Mutating a nanobody against a YbaB/EbfC family protein

The target is a YbaB/EbfC family nucleoid-associated protein from an Elusimicrobiota bacterium.

Target sequence: MFEKMKQLMDMRKMAQEAERRLGETRVEKSALGGKLRIVVDGNHRVESLFIDDSLLNPAQKTVVEKALAALLTETAEAVKREAASKAMEMMKGMKLPGM

Starting nanobody, numbered sequentially along the chain: QVQLQESGGGLVQAGGSLKLSCTASGLTISDYEMGWFRQIARKKREFVASIASIGGTTNYLDSVKGRFIISRDDAKNTLYLQMNSLKPEDTAVYYCAAATLVRTGGPLRMRLYWGQGTQVTVSS

All structures and binding outcomes here are computed, and none has been measured.

What happens when the nanobody takes E33D, G55D, L101A and T104V together? The candidate ranks lower than the parent sequence. In CDR3, Leu101 lay against the target's Ala18, Ala83, Lys86 and Ala87, whereas alanine reaches only Ala83. The shorter Asp33 lets go of the target's Ser85, Asp55 gains a salt bridge to its Arg81, and position 104 stays clear. Lost packing may outweigh the new charge pair, though no single mutation can be blamed.

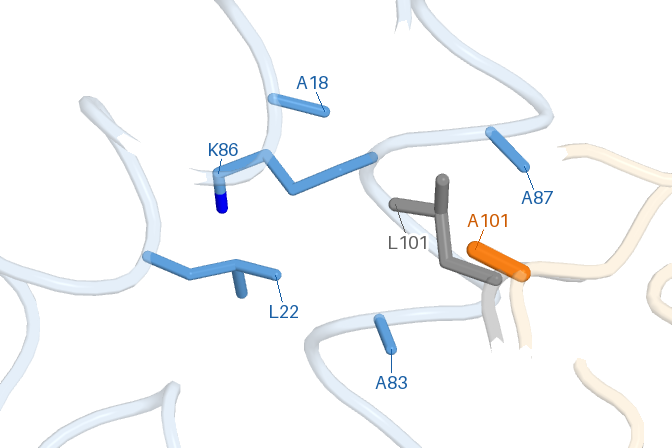
L101A near the target's Ala18, Ala83, Lys86 and Ala87, with the old side chain gray, the new one orange and target residues blue. Only one of the repeated predictions is pictured each time, with dashes for its possible hydrogen bonds; only those that persist from model to model count as bonds in the text.

How do G55D, A99L, L101V and M110L fare? Together they are expected to hurt. Leu99 keeps alanine's partners, the target's Ala87 and Met88, but the nanobody shifts. Val101 moves to the target's Lys80, Ala83 and Ala84, Leu110 trades Met90 for Met11 and Ala87, and Asp55 finds no lasting partner. The framework gains contacts with the target's Lys95 and Leu96, but the nanobody's Asp31 loses its salt bridge to Lys80 and its Phe37 leaves Met88 and Lys92. Extra bulk at position 99 could be displacing the binder.

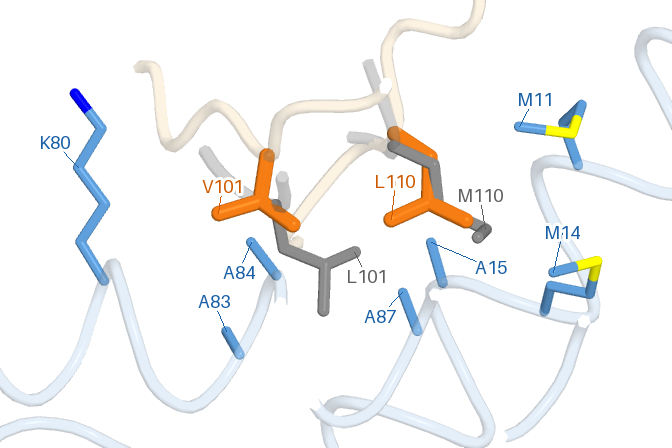
M110L and L101V with the target's Met11, Met14, Ala15, Lys80, Ala83, Ala84 and Ala87.

What about S50N, A97S and L108M? This candidate ranks lower, and its position on the target is too uncertain to read new contacts. In the parent sequence, Ser50 grazes the target's Met88, Ala97 rests against Met91, and Leu108 lies along Glu19. Larger or more polar groups may sit poorly beside those methionines.

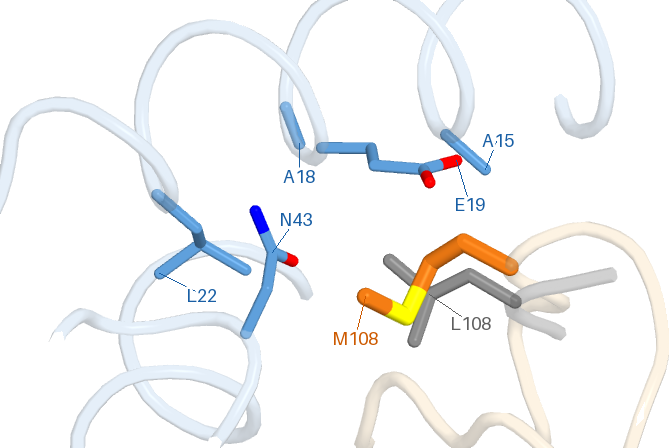
L108M with the target's Ala15, Ala18, Glu19, Leu22 and Asn43.

What do S50G, S53H and L108Q do? They are predicted to destabilize the complex severely, leaving no reliable arrangement. The two CDR2 serines only brushed the target's Met88 and Arg81. Glycine adds flexibility, histidine adds a ring, and glutamine puts a polar amide where leucine met the target's Glu19. Any of these could contribute.

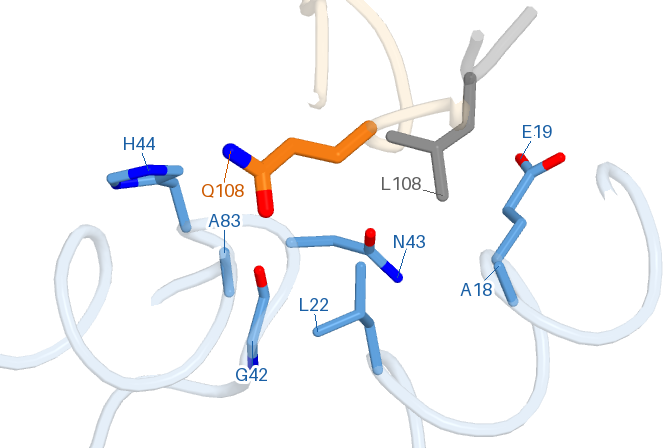
L108Q with the target's Ala18, Glu19, Leu22, Asn43 and His44.

Where do D31E, E33Y, I54E and L108W place a candidate? It ranks far lower, and cannot be docked with certainty. Every mutation alters an existing contact: Asp31 paired with the target's Lys80, Glu33 lay across Ala84, Ser85 and Met88, Ile54 leaned on Arg81, and Leu108 touched Glu19. The two large rings may crowd the interface, and an acid near Arg81 does not rescue the combination.

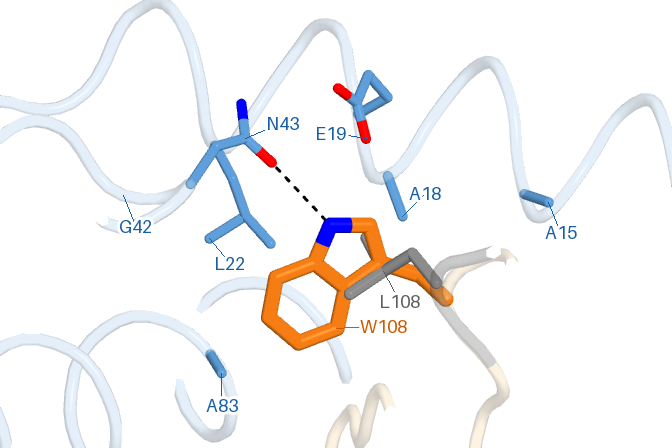
L108W with the target's Ala15, Ala18, Glu19, Leu22 and Asn43.

How does the complex respond to S53V, R109E and L112F? The mutations are predicted to stabilize it, and all three enter the parent sequence. In CDR3, Leu112 touched the target's Met11, Met91 and Met94. Phenylalanine gives up Met11 but keeps the other two and adds Met14, Ala87 and Met90. Flexible methionine side chains mold well around an aromatic ring, making this a plausible source of the gain. Val53 also sits more firmly against the target's Arg81 than serine did, and the nanobody's Leu101 and Leu108 reach Leu22. Position 109 stays out of contact.

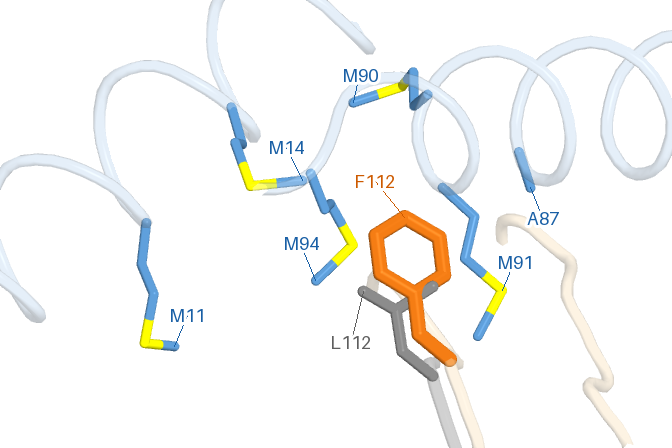
L112F with the target's Met11, Met14, Ala87, Met90, Met91 and Met94.

What comes of adding D31I, G35N, I54V and Y113F? They are expected to hurt badly, and the binding mode becomes unclear. All four original residues only skimmed the target: Asp31 at Lys80 and Ala84, Gly35 at Met88, Ile54 at Arg81, and Tyr113 at Met91. Such light contacts explain little, although glycine may mark a spot with no room for a side chain.

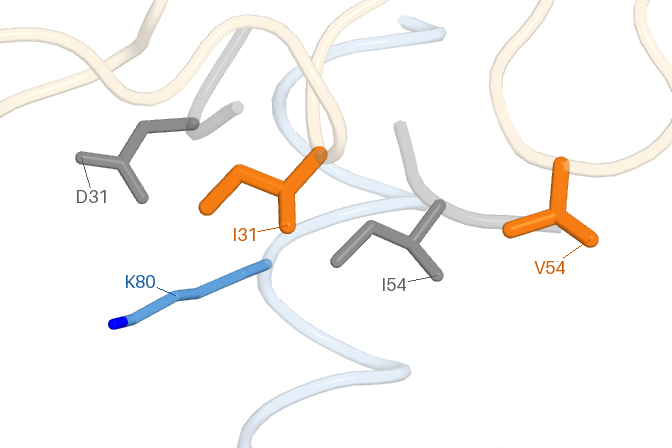
D31I and I54V with the target's Lys80.

And L101A, P107R and M110L? This candidate ranks higher and becomes the parent sequence. Met110 touched the target's Met14 and Ala15, and the branched leucine adds Ala87 and Met90, while the nanobody's Phe112 regains Met11. Ala101 touches only the target's Ala83, giving up Ala18, Leu22 and Ala87. Arg107 brings a positive charge near the target's Arg12, normally unfavorable, where proline made no contact. Better filling of the methionine patch may outweigh these costs. L101A and M110L each appeared earlier in a lower-ranking candidate, so the accompanying mutations matter.

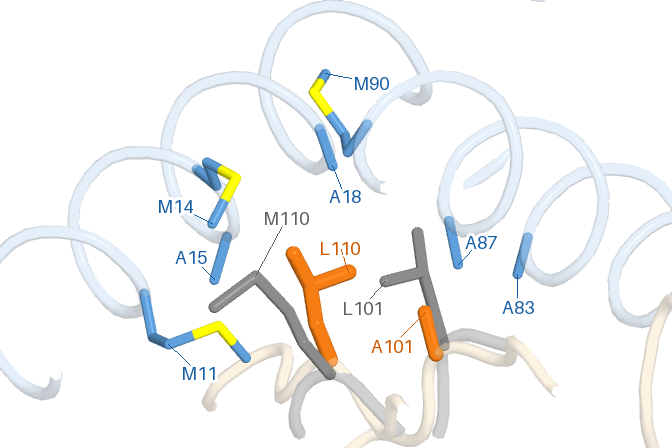
M110L and L101A with the target's Met11, Met14, Ala15, Ala18, Ala83, Ala87 and Met90.

What is the effect of I54V, R103S, L108Y and Y113R? They are predicted to destabilize the complex. Arg103 formed a salt bridge with the target's Glu19 and a hydrogen bond with Asn43, and the short serine makes neither. Val54 only brushes the target's Arg81, where isoleucine engaged both it and Glu77. Tyr108 leaves the target's Ala18 but reaches Leu22 and hydrogen-bonds to Asn43 and the Gly42 backbone, while position 113 remains peripheral. The new bonds apparently fail to repay the losses.

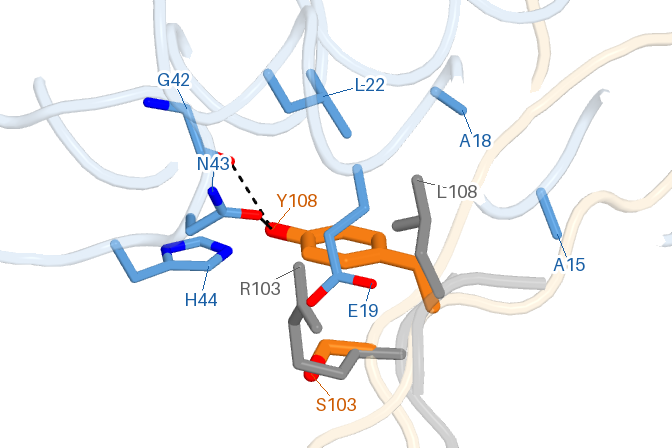
L108Y and R103S with the target's Ala18, Glu19, Leu22, Gly42 and Asn43.

How does a candidate with I54V, L110N and F112W compare? It ranks much lower. Asn110 keeps the target's Met90 but loses Met14, Ala15 and Ala87. Trp112 hydrogen-bonds to the backbone of the target's Ala87 yet lets go of Met11 and Met14, and Val54 again loosens from Arg81. Positions 110 and 112 had bridged two helical stretches of the target, and losing that hydrophobic link probably costs more than one hydrogen bond returns.

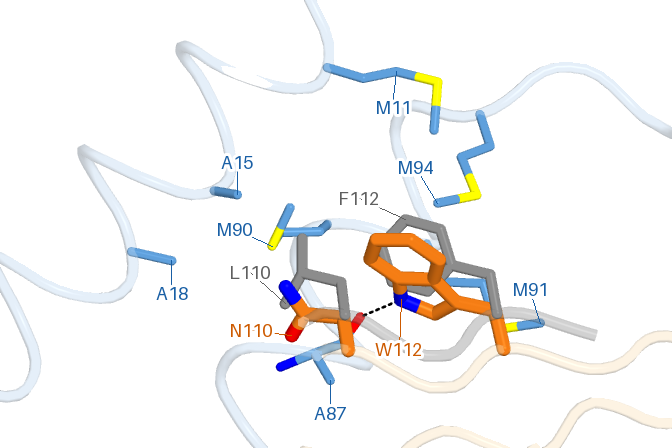
F112W and L110N with the target's Met11, Ala15, Ala87, Met90, Met91 and Met94.

What if the mutations are G35R, L108Y and F112V? A large destabilization is predicted, with no trustworthy placement. Valine is probably too small to cover the methionine cluster that Phe112 occupied. Arginine puts a long, charged chain where Gly35 grazed the target's Met88, and tyrosine replaces the leucine beside the target's Ala18 and Glu19.

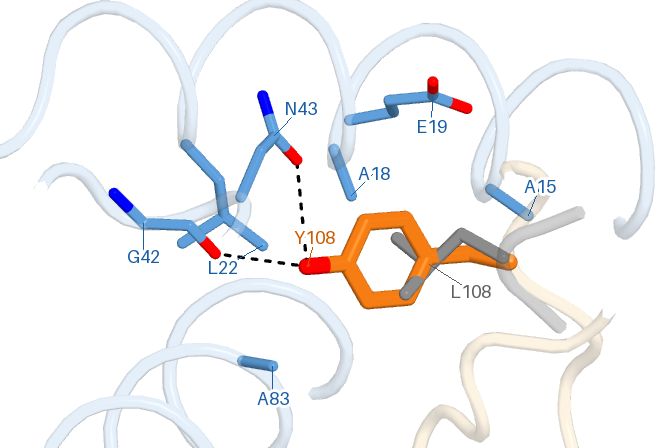
L108Y with the target's Ala15, Ala18, Glu19, Leu22 and Asn43.

What follows from E33V, S50K, A99L and R107A? The set is expected to hurt greatly, and the model settles on no clear complex. Glu33, Ser50 and Ala99 all faced the target's Met88, with Glu33 also touching Ala84 and Ala99 touching Ala87. Lysine and leucine may overfill this space. Removing the like charge beside the target's Arg12 is not enough to compensate.

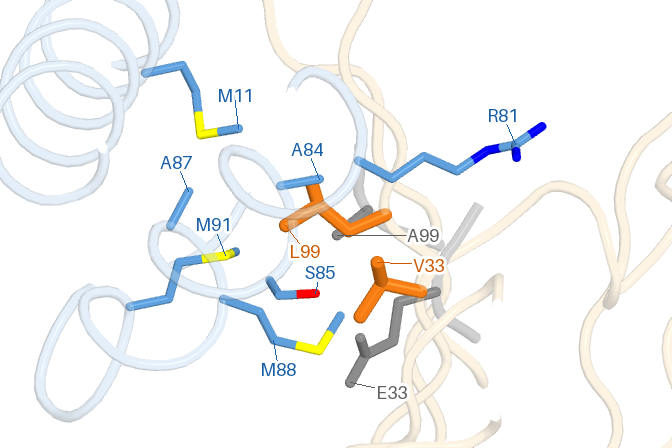
A99L and E33V with the target's Ala84, Ser85, Ala87 and Met88.

How do A101R, L108R and L110I rank? They rank far lower than the parent sequence. Arg101 reaches beyond the target's Ala83 to form a salt bridge with Glu19 and hydrogen bonds with Gly42 and Asn43, but the nanobody's Arg103 loses its own bonds to Glu19 and Asn43. Arg108 leaves the target's Ala18 and Glu19 for His44, and Ile110 slides from Met14 and Ala15 to Ala18 and Glu19. The arginines appear to compete for one polar site while hydrophobic contacts are rearranged.

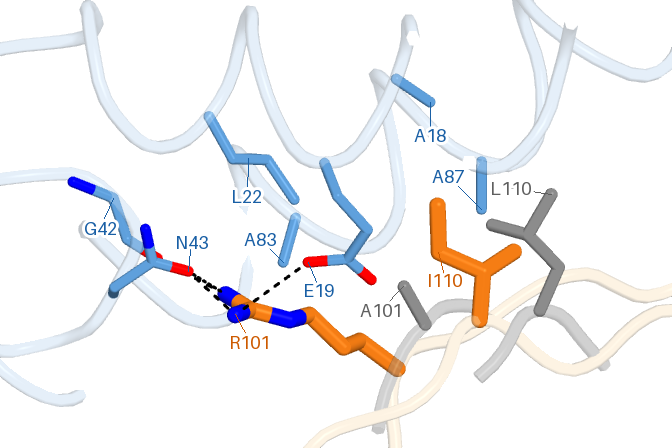
L110I and A101R with the target's Ala18, Glu19, Leu22, Gly42, Asn43, Ala83 and Ala87.

What do D31S, G35F and S50T bring? They are predicted to destabilize the complex strongly, and its geometry becomes uncertain. Serine cannot keep the salt bridge between the nanobody's Asp31 and the target's Lys80. Phenylalanine and threonine both add bulk near the target's Met88, and this is the third replacement of Gly35 to accompany a steep drop.

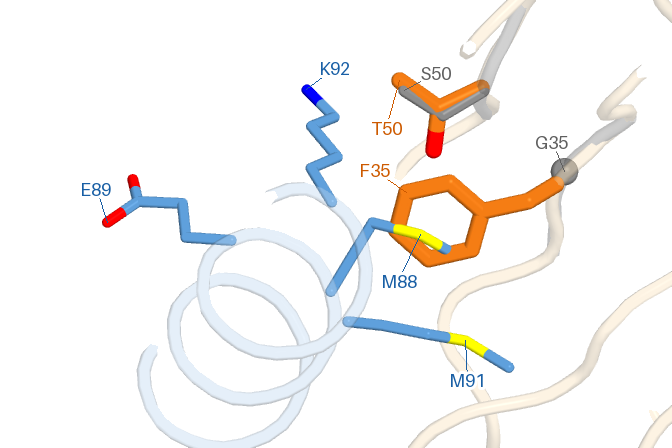
G35F and S50T laid onto the parent's pose, with the target's Met88, Glu89, Met91 and Lys92.

How does the nanobody fare with A97K, A99R, R103I and R107K? These are expected to hurt substantially, with no dependable structure to inspect. Two alanines that rested on the target's Ala87, Met88 and Met91 become long, charged residues, which would be costly to bury. Isoleucine cannot make Arg103's polar bonds to the target's Glu19 and Asn43, and Lys107 retains the positive charge that lay near Arg12.

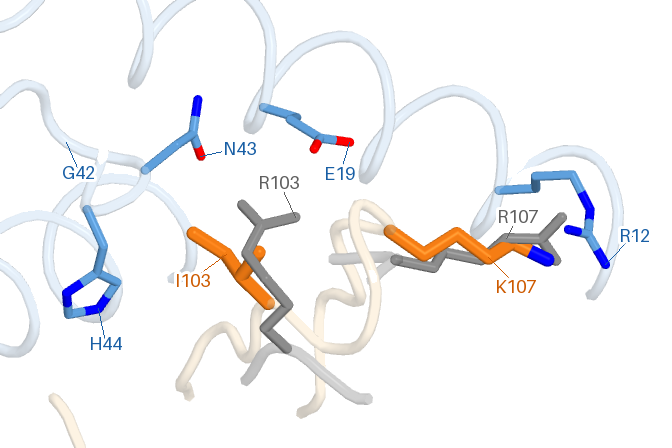
R103I and R107K laid onto the parent's pose, with the target's Arg12, Glu19, Asn43 and His44.

What happens with A52S, G55D, R103Y and T104V? The candidate ranks higher, and all four mutations are carried forward. Tyr103 gives up arginine's salt bridge but hydrogen-bonds to the target's Glu19 and Asn43, and its ring lies against both and against His44. Positions 52, 55 and 104 make no lasting contact, although the nanobody's Val53 regains the target's Arg81, Ile54 reaches Glu82 and Glu33 recovers Ser85. The gain could come from the tyrosine, from subtly reshaped loops, or both.

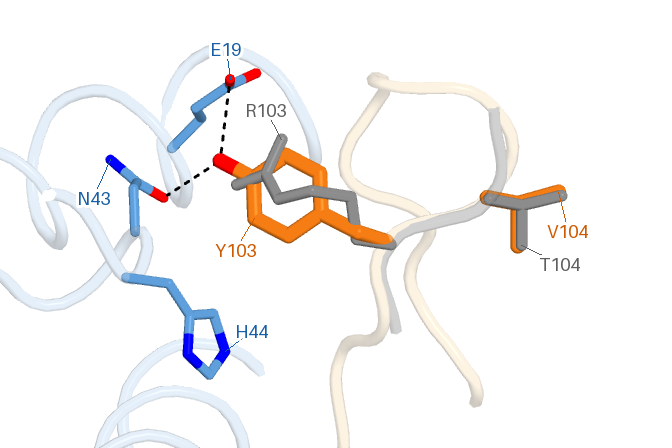
R103Y and T104V with the target's Glu19, Asn43 and His44.

Where do D31Y, Y103R and Y113H leave things? The candidate ranks about level, so the parent sequence stays. Tyr31 replaces a like-charge approach to the target's Glu77 with a hydrogen bond and packing. Arg103 restores the salt bridge to the target's Glu19 but loses His44, His113 only skims Met91 as tyrosine did, and Leu110 slips off Met11. The effects may cancel, or each may be small.

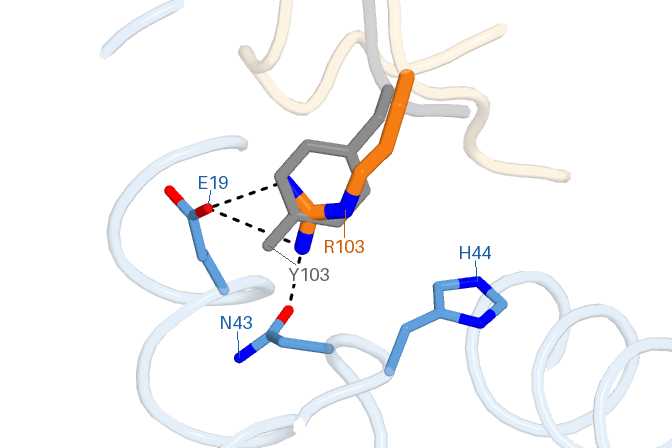
Y103R with the target's Glu19, Asn43 and His44.

The best design carries A52S, S53V, G55D, L101A, R103Y, T104V, P107R, R109E, M110L and L112F. It ranks far higher than the starting nanobody, and its interface is predicted with confidence.

Final sequence: QVQLQESGGGLVQAGGSLKLSCTASGLTISDYEMGWFRQIARKKREFVASISVIDGTTNYLDSVKGRFIISRDDAKNTLYLQMNSLKPEDTAVYYCAAATAVYVGGRLELRFYWGQGTQVTVSS

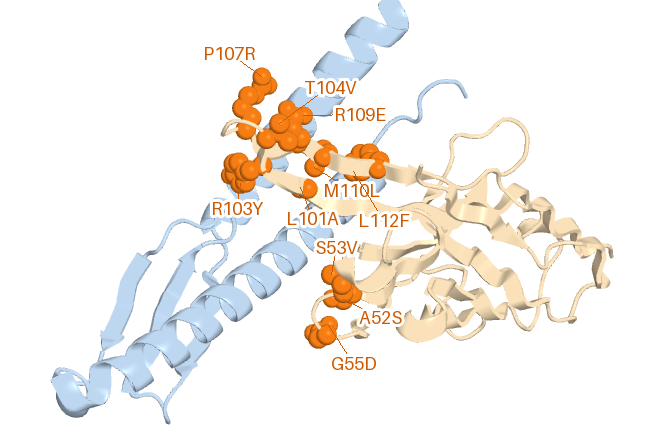
The whole final complex, with the target pale blue, the nanobody pale orange and side chains that differ from the start as orange spheres.

The predictions favor a binder that covers this target's methionine-rich helices with well-fitted hydrophobic side chains. The nanobody's Leu110 and Phe112 span the target's Met11, Met14, Ala15, Ala87, Met90, Met91 and Met94, supported by framework Phe37, Phe47 and Trp114 around Met88, Met91 and Lys92. At the edges, the models prefer Leu108 beside the target's Ala18, Glu19 and Leu22, Val53 and Ile54 against its Arg81, and a long hydrogen-bonding residue at position 103, tyrosine or arginine, for its Glu19 and Asn43.

They also favor keeping the nanobody's Glu33 and its small Gly35, Ser50, Ala97 and Ala99, which face the target's Ala84 to Met91 stretch. Bulk or added charge at those small positions, a polar residue at 110, a ringless or oversized replacement for Phe112, and extra arginines competing near the target's Glu19 all look worth avoiding. Because mutations always came in groups, each of these preferences is an inference from the pattern.